# Designing a minibinder against inosine-5'-monophosphate dehydrogenase

Target, inosine-5'-monophosphate dehydrogenase (possibly a single domain): MKAKDIMTCDVISVKKDTPIENIAKILIEKRISGVPVVDEENKVVGVVSETDIVKKEKNIKVPSFITILQGVVFLESIKNMEEDIKRVAAYKAEDIMSDDVLTVNEEDDLEYIANLMIEKSINRVPVVDDERKIKGIICRYDIIKSMFNR

Starting binder: SSLFYIALLYIRGLYRFMKEIVSEEEAEKEREEILKFAEENKGDPNAIGDKMVEVFKRVKAMQ

Modelled complex:
Amino acid sequence: MKAKDIMTCDVISVKKDTPIENIAKILIEKRISGVPVVDEENKVVGVVSETDIVKKEKNIKVPSFITILQGVVFLESIKNMEEDIKRVAAYKAEDIMSDDVLTVNEEDDLEYIANLMIEKSINRVPVVDDERKIKGIICRYDIIKSMFNR
Amino acid sequence: SSLFYIALLYIRGLYRFMKEIVSEEEAEKEREEILKFAEENKGDPNAIGDKMVEVFKRVKAMQ
């Protein structure tokens, strides 16, 4: 079984200058956790996930979120949700996208893709052709579904 | 407004955390409560945040 056999071919993607609020709408309405970012030639240049949009603990100074006893500190740190949302909304895809974009080829086999997604701890991977143009996307659910051989 | 969609992503993130500490059935019940509140309070992200804190405290106490 190959990437092209299990991928979603109607790929929803965004441009580098797409505002984050528009990306948030896409992620909610299409019920997906991330979208590829493409250039004018439809080549993959990044990925924006919902965790890229809401991950505050990274540059933290913290009060927004701490992973130690996540509940206690989380409760005390979400006092300015409106301010956090407005700040994130001022960004565009290229400002927050993962630039270390892991892709797979249409001809890559399922076992390779599954192992790669586990090893790299990724939930979604763009499928590209030899020119790096987007052809589809594989989510963790697609892998799990295919392993049960419906 | 478009800012509301970002709030919905925050709620979806909280739902995923809740599924790690309570049953999926309980996490879904709490998600529905937050979503209903958020829909009624679209213009007030801080009220939505306060509601999320309230729910998270309740869920953690079940653990």
């Amino acid at each position: 079984m190959k990437a092209k056999d299990i991928m979603t071919c109607d790929v929803i993607s965004v441009k580098k200058d797409t505002p984050i609020e528009n990306i948030a709408k896409i992620l909610i309405e299409k019920r997906i956790s991330g979208v590829p970012v493409v250039d004018e030639e439809n080549k993959v240049v990044g990925v924006v996930s919902e965790t890229d949009i809401v991950k505050k603990e990274k540059n933290i100074k913290v009060p927004s979120f701490i992973t130690i006893l996540q509940g206690v500190v989380f409760l005390e740190s979400i006092k300015n949700m409106e301010e956090d949302i407005k700040r994130v909304a001022a960004y565009k895809a290229e400002d927050i996208m993962s630039d270390d974009v892991l892709t797979v080829n249409e001809e890559d086999d399922l076992e390779y893709i599954a192992n790669l997604m586990i090893e790299k701890s990724i939930n979604r991977v763009p499928v590209v052709d030899d020119e790096r143009k987007i052809k589809g996307i594989i989510c963790r659910y697609d892998i799990i579904k295919s392993m049960f051989n419906r | 407004s478009s800012l509301f969609y970002i709030a919905l992503l925050y709620i979806r993130g909280l739902y995923r955390f809740m599924k790690e500490i309570v049953s999926e059935e309980e996490a879904e019940k709490e998600r529905e409560e937050i979503l209903k509140f958020a829909e009624e309070n679209k213009g007030d992200p801080n009220a939505i945040g306060d509601k999320m804190v309230e729910v998270f405290k309740r869920v953690k106490a079940m653990q």

However plausible they look, the structures and binding effects described here are computed predictions, not measurements.

## The first helix, around target Ile28

Design 1 makes two substitutions in the starting binder, our initial template: p.Leu9Phe and p.Met52Phe. Computed binding goes down sharply. In the template, binder Leu9 nestles among target Ala24, Leu27, Ile28 and Ile53, while binder Met52, on the third helix, rests on target Met81. The variant cannot be placed reliably on the target. Rigid aromatic rings may crowd these sites, but either substitution could be responsible.

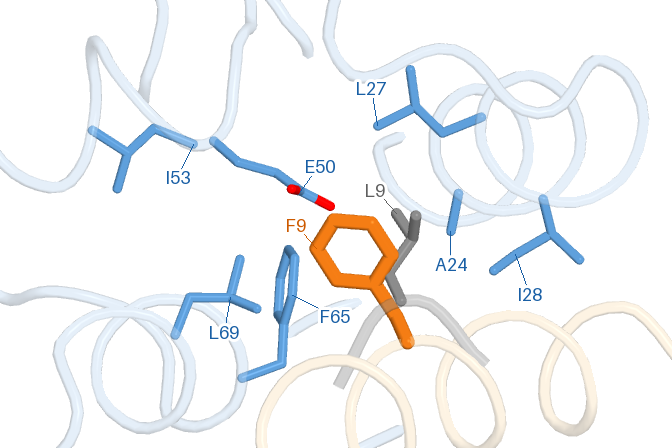
The p.Leu9Phe site near target Ala24, Leu27, Ile28 and Ile53, with the old side chain in gray, the new one in orange and target residues in blue. Only one of the repeated predictions is pictured each time, with dashes for its possible hydrogen bonds; a bond that most other predictions lack is treated as absent in the text.

Design 2 carries p.Leu9Ala alone, and computed binding again goes far down. No dependable bound structure emerges. Alanine's methyl group probably leaves empty much of the hydrophobic pocket that leucine fills, suggesting that this position needs a substantial nonpolar side chain.

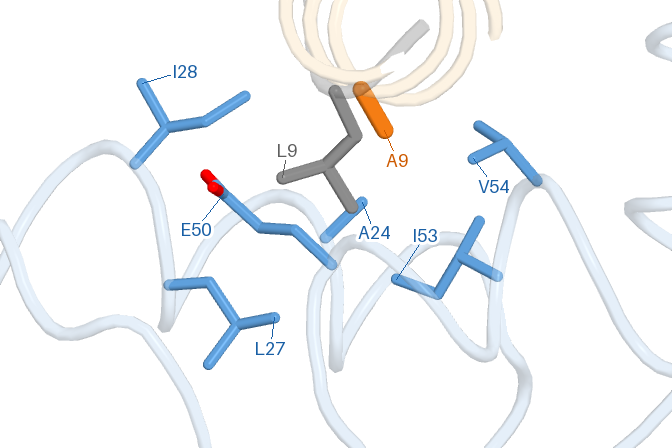
Binder p.Leu9Ala beside target Ala24, Leu27, Ile28 and Ile53.

With p.Tyr5Glu, design 3 sends computed binding down. Binder Tyr5 lies across target Ala24, Lys25 and Ile28 and hydrogen-bonds to target Glu29. Glutamate still touches the alanine, lysine and isoleucine, but the hydrogen bond disappears. A carboxylate is a poor partner for another carboxylate and covers nonpolar surface less well than a ring. A new hydrogen bond from binder Arg16 to target Thr51 evidently does not compensate.

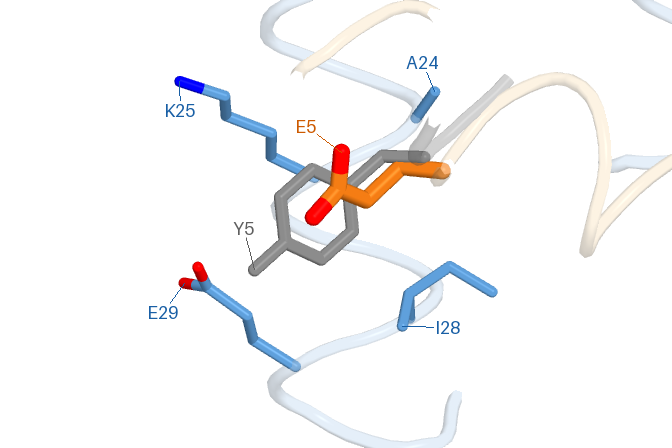
Binder p.Tyr5Glu with target Ala24, Lys25, Ile28 and Glu29.

## The target helix from Gln70 to Ile85

Design 4 introduces p.Gly49Arg, and computed binding goes up. Binder Gly49 only grazes target Ile78 and Met81. Arginine lies against both and hydrogen-bonds to the backbone of target Leu75 and Ile78. It seems well suited here because its long stem covers hydrophobic surface while its tip donates hydrogen bonds to carbonyl oxygens. Binder Ile48 loses touch with target Met81, but binder Ile6 and Leu14 gain contacts with target Val88 and Leu75, respectively. This design becomes the template.

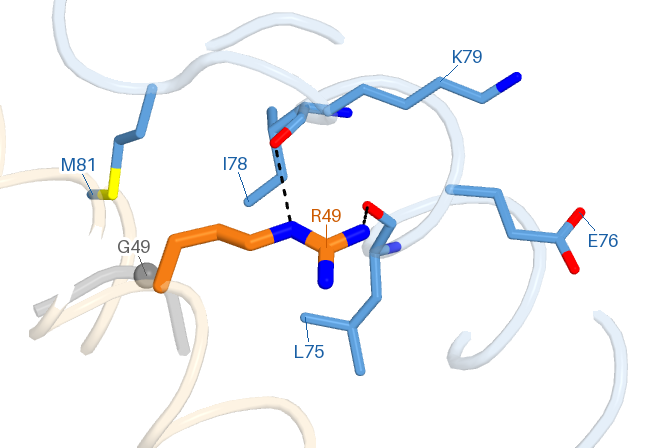
Binder p.Gly49Arg alongside target Leu75, Ile78 and Met81.

Computed binding goes down in design 5, which carries p.Phe17Glu. On the first helix, binder Phe17 covers target Thr67, Gln70, Gly71 and Phe74. Glutamate exchanges that packing for a salt bridge to target Lys55, and binder Leu14 also parts from target Phe74 and Leu75. In this setting, an exposed ion pair appears to be worth less than the packing it replaces. The template keeps its phenylalanine.

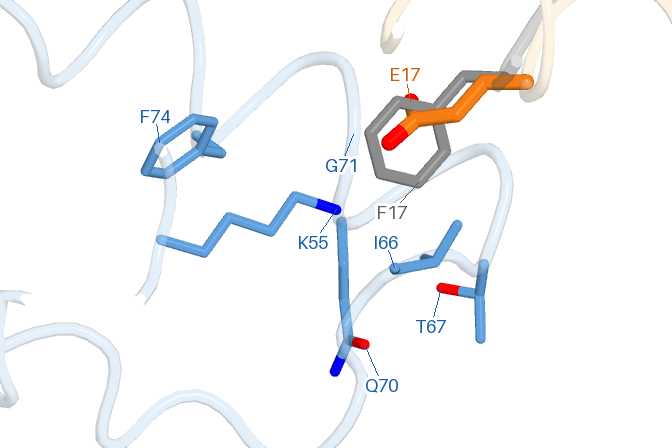
Binder p.Phe17Glu amid target Lys55, Thr67, Gln70, Gly71 and Phe74.

Design 6 combines p.Pro45Phe and p.Asn46Asp at the beginning of the third helix; computed binding goes up. Binder Pro45 touches target Met81, Glu82 and Ile85, and phenylalanine keeps the latter two. Binder Asn46 hydrogen-bonds to target Asn80 and the backbone of Met81 and Glu82, whereas aspartate gives up these bonds and sits near the like charge of Glu82.

These contacts do not readily explain the gain. The larger ring may bury more surface, and binder Tyr10 now reaches target Ile85, but neither substitution can be credited separately. Both enter the template.

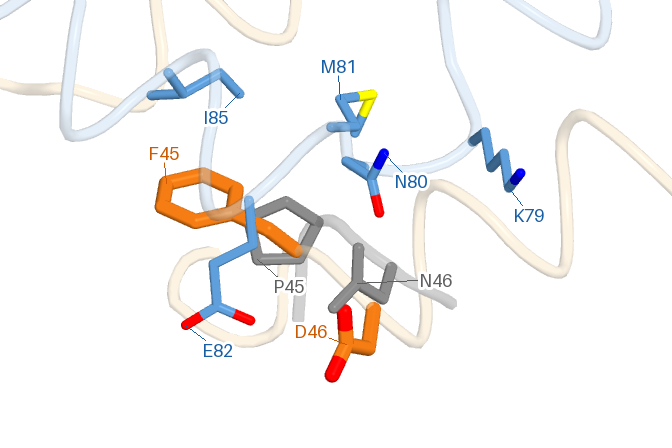
Binder p.Pro45Phe and p.Asn46Asp near target Asn80, Met81, Glu82 and Ile85.

## Aliphatic side chains along the first helix

In design 7, p.Ile6Val leaves computed binding about level. Binder Ile6 contacts target Glu21, Ile85, Val88 and Ala89; the shorter valine retains only Glu21 and Ile85. Meanwhile, binder Tyr10 picks up target Phe74 and a hydrogen bond to target Asp84. Either the lost contacts matter little or these gains offset them. Isoleucine stays in the template.

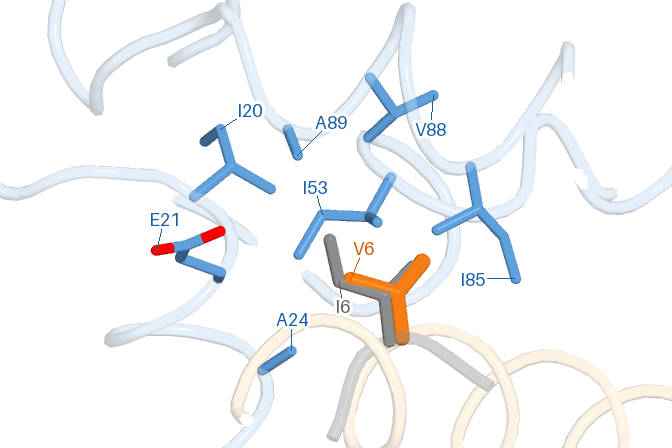
Binder p.Ile6Val with target Glu21, Ile85, Val88 and Ala89.

Design 8, p.Leu14Ile, also has essentially no effect on computed binding. Binder Leu14 leans on target Phe74, and isoleucine extends this contact to target Gly71 and Leu75. The site seems to accept either hydrophobic isomer, and touching more residues brings no evident advantage. The template is unchanged.

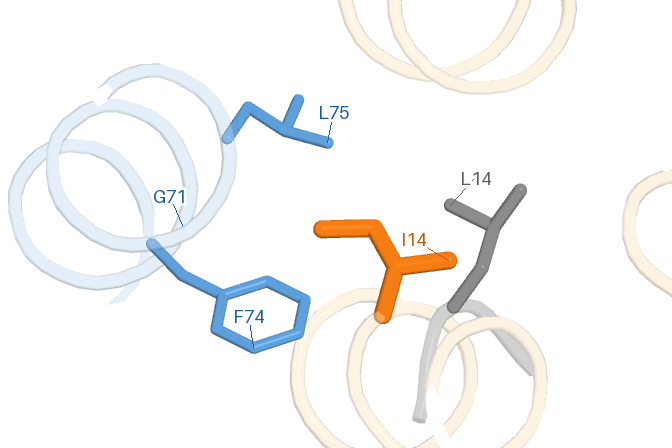
Binder p.Leu14Ile facing target Gly71, Phe74 and Leu75.

Design 9 places p.Leu14Arg at the same site, and computed binding goes down steeply. Where leucine meets target Phe74 in a defined complex, the arginine variant has no trustworthy bound arrangement. A long, charged side chain is probably hard to accommodate against this nonpolar patch, particularly with target Lys55 nearby.

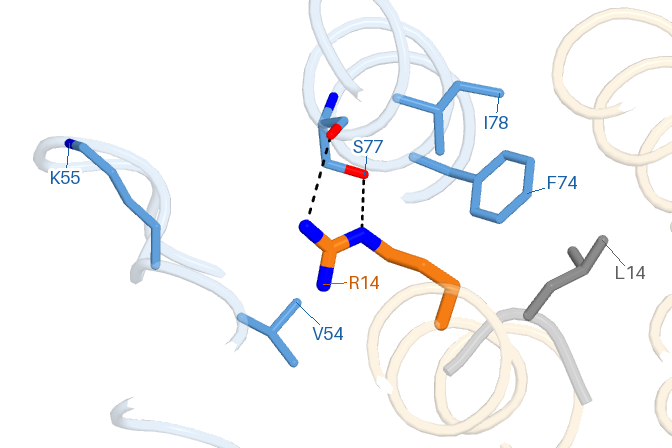
Binder p.Leu14Arg near target Val54, Lys55, Phe74 and Ile78.

## Polar contacts around target Glu29 and Glu50

For design 10, the substitution is p.Arg12Leu, and computed binding goes down by a wide margin. Binder Arg12 hydrogen-bonds to the backbone of target Leu27 and Ile32, forms a salt bridge with target Glu50 and lies against target Ile28. Leucine preserves only the Ile28 contact. The guanidinium group, which can engage carbonyl oxygens and a carboxylate simultaneously, therefore appears to supply most of this residue's value.

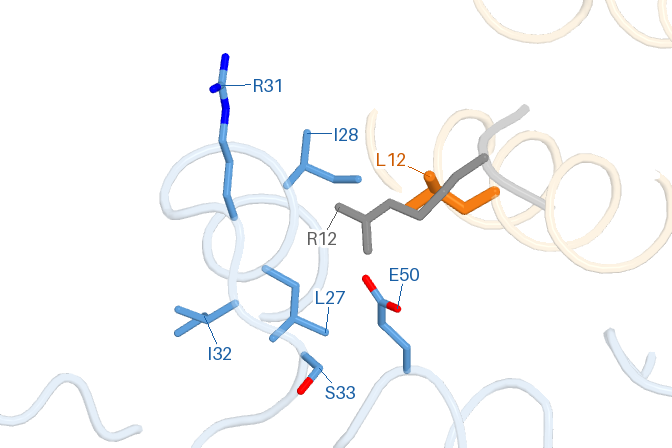
Binder p.Arg12Leu among target Leu27, Ile28, Ile32 and Glu50.

Design 11 pairs p.Tyr5Trp with p.Glu20Tyr. Computed binding goes a long way down. In the template, binder Tyr5 makes its hydrogen bond to target Glu29, while binder Glu20 has no consistent partner. The variant's placement is too uncertain for new contacts to be assigned. Tryptophan may be too broad, with its donor in the wrong place, although the tyrosine at binder position 20 could also be at fault.

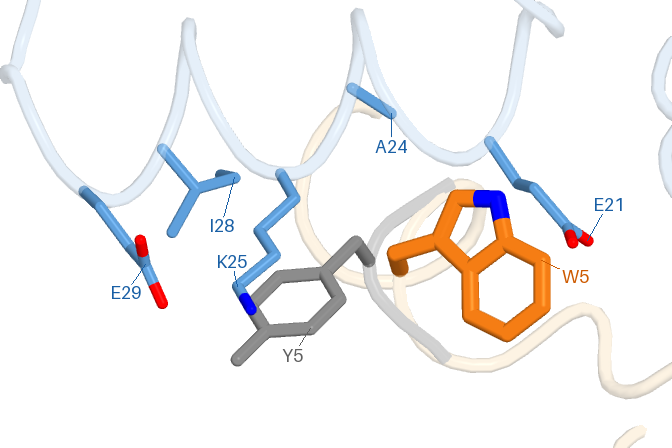
Binder p.Tyr5Trp, overlaid on the template's pose, beside target Ala24, Lys25, Ile28 and Glu29.

## The patch around target Val54 and Phe74

Design 12 joins p.Gly13Ile to p.Phe17Glu, and computed binding goes up. Binder Gly13 makes no lasting contact, but isoleucine reaches target Val54 and Phe74. Binder Glu17 lies against target Gln70 and Gly71, as phenylalanine does in the current template, while binder Ile21 loses its contact with target Thr67.

Filling the space beside a glycine with a hydrophobic group is a plausible source of the gain, especially since p.Phe17Glu alone sends computed binding down in design 5. That design has a different template, however, and p.Gly13Ile is not tested alone. Both substitutions are carried forward.

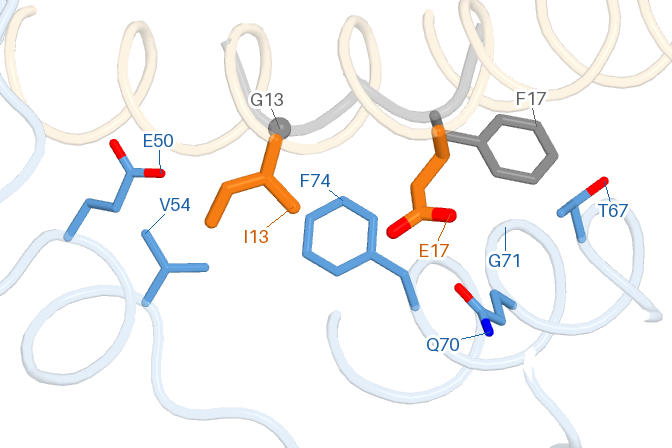
Binder p.Gly13Ile and p.Phe17Glu with target Val54, Gln70, Gly71 and Phe74.

## Contacts across both binding helices

Design 13 contains p.Tyr5Phe and p.Arg49Ile; computed binding goes down heavily. Without its hydroxyl, binder residue 5 loses the hydrogen bond to target Glu29, and it also leaves target Ile28. Binder Ile49 cannot make arginine's backbone hydrogen bonds and touches only target Glu82. The binder shifts, pulling its Leu3 and Ile6 away from target Ile85. The lost hydrogen bonds may help hold it in register, though the two effects cannot be separated.

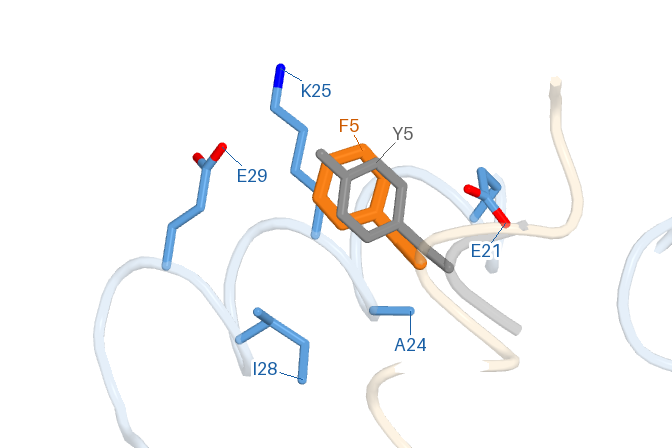
Binder p.Tyr5Phe next to target Ala24, Lys25, Ile28 and Glu29.

With p.Leu14His and p.Glu17Asp in design 14, computed binding goes far down. Template Leu14 contacts target Phe74 and Leu75, and template Glu17 contacts target Gln70 and Gly71, but the variant yields no credible complex. A polar histidine may suit the hydrophobic patch poorly, as arginine seems to in design 9. The shorter aspartate, which favors helices less than glutamate, could contribute too.

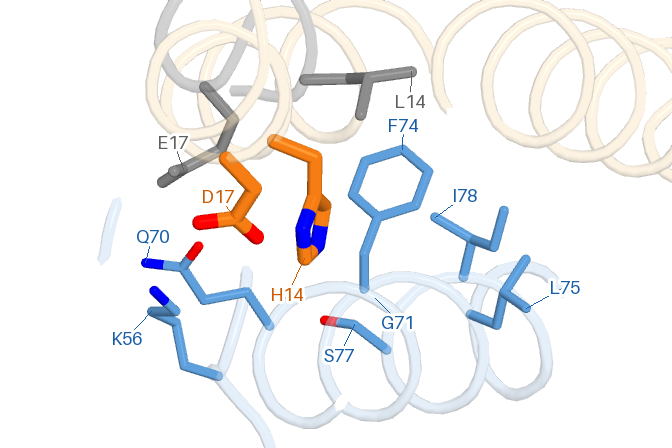
Binder p.Leu14His and p.Glu17Asp near target Gln70, Gly71, Phe74 and Leu75.

Design 15 brings together p.Leu3Val and p.Arg12Gln, and computed binding goes down markedly. Binder Val3 keeps leucine's contact with target Ile85. Binder Gln12 still touches target Ile28 but makes neither the backbone hydrogen bonds nor the salt bridge to target Glu50. The resemblance to design 10 points toward position 12, where a shorter, neutral polar group seems insufficient, although a cost from valine cannot be excluded.

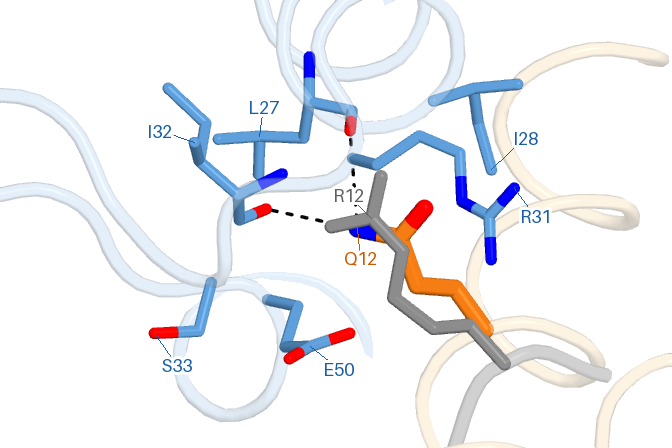
Binder p.Arg12Gln with target Leu27, Ile28, Ile32 and Glu50.

In design 16, p.Glu17Gly and p.Arg49Tyr together take computed binding down. Binder Gly17 loses target Gln70 and only brushes Gly71, and binder Leu14 separates from target Phe74. Binder Tyr49 retains hydrogen bonds to the backbone of target Leu75 and Ile78 and contact with Ile78 and Met81, trading target Lys79 for the side of Leu75. The decline may thus reflect glycine's reduced packing and greater flexibility, the loss of arginine's charge, or both.

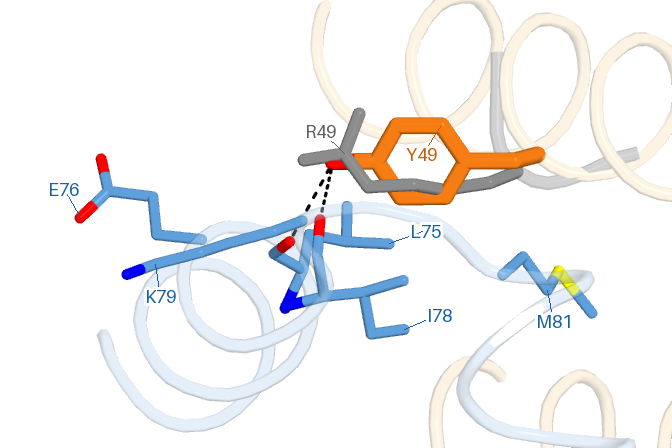
Binder p.Arg49Tyr beside target Leu75, Ile78, Lys79 and Met81.

## The resulting interface

Design 12 is the best overall, carrying p.Gly13Ile, p.Phe17Glu, p.Pro45Phe, p.Asn46Asp and p.Gly49Arg. Its computed binding is far above that of the starting binder, and its interface is predicted with confidence.

Its sequence is: SSLFYIALLYIRILYREMKEIVSEEEAEKEREEILKFAEENKGDFDAIRDKMVEVFKRVKAMQ

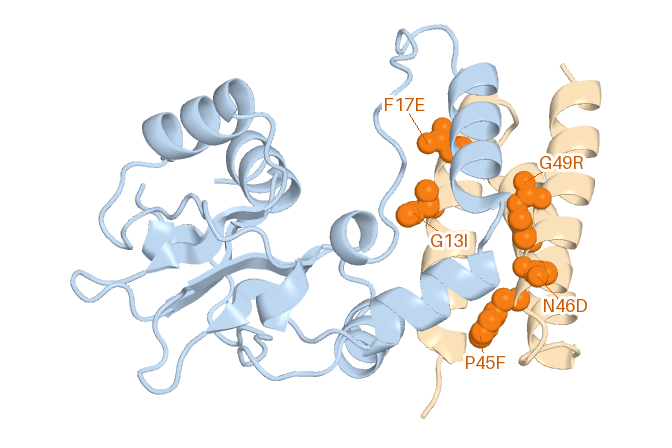
The whole complex, with the target in pale blue, the binder in pale orange and side chains that differ from the start as orange spheres.

The predictions favor a hydrophobic core on the binder's first helix. Binder position 9 wants leucine's bulk in the pocket formed by target Ala24, Leu27, Ile28 and Ile53. Position 14 takes leucine or isoleucine against target Phe74, and position 6 tolerates isoleucine or valine against target Ile85. Binder Ile13, against target Val54 and Phe74, and binder Phe45, against target Ile85, are favored too, though each is supported only as part of a pair.

Around this core, the predictions favor precisely placed hydrogen-bond donors: binder Tyr5 for target Glu29, binder Arg12 for target Glu50 and the backbone of Leu27 and Ile32, and binder Arg49 for the backbone of target Leu75 and Ile78. They argue against shrinking binder Leu9, placing an acid at position 5 or a positive charge at position 14, replacing Arg12 with a neutral residue, and giving up packing near target Phe74 for a lone salt bridge.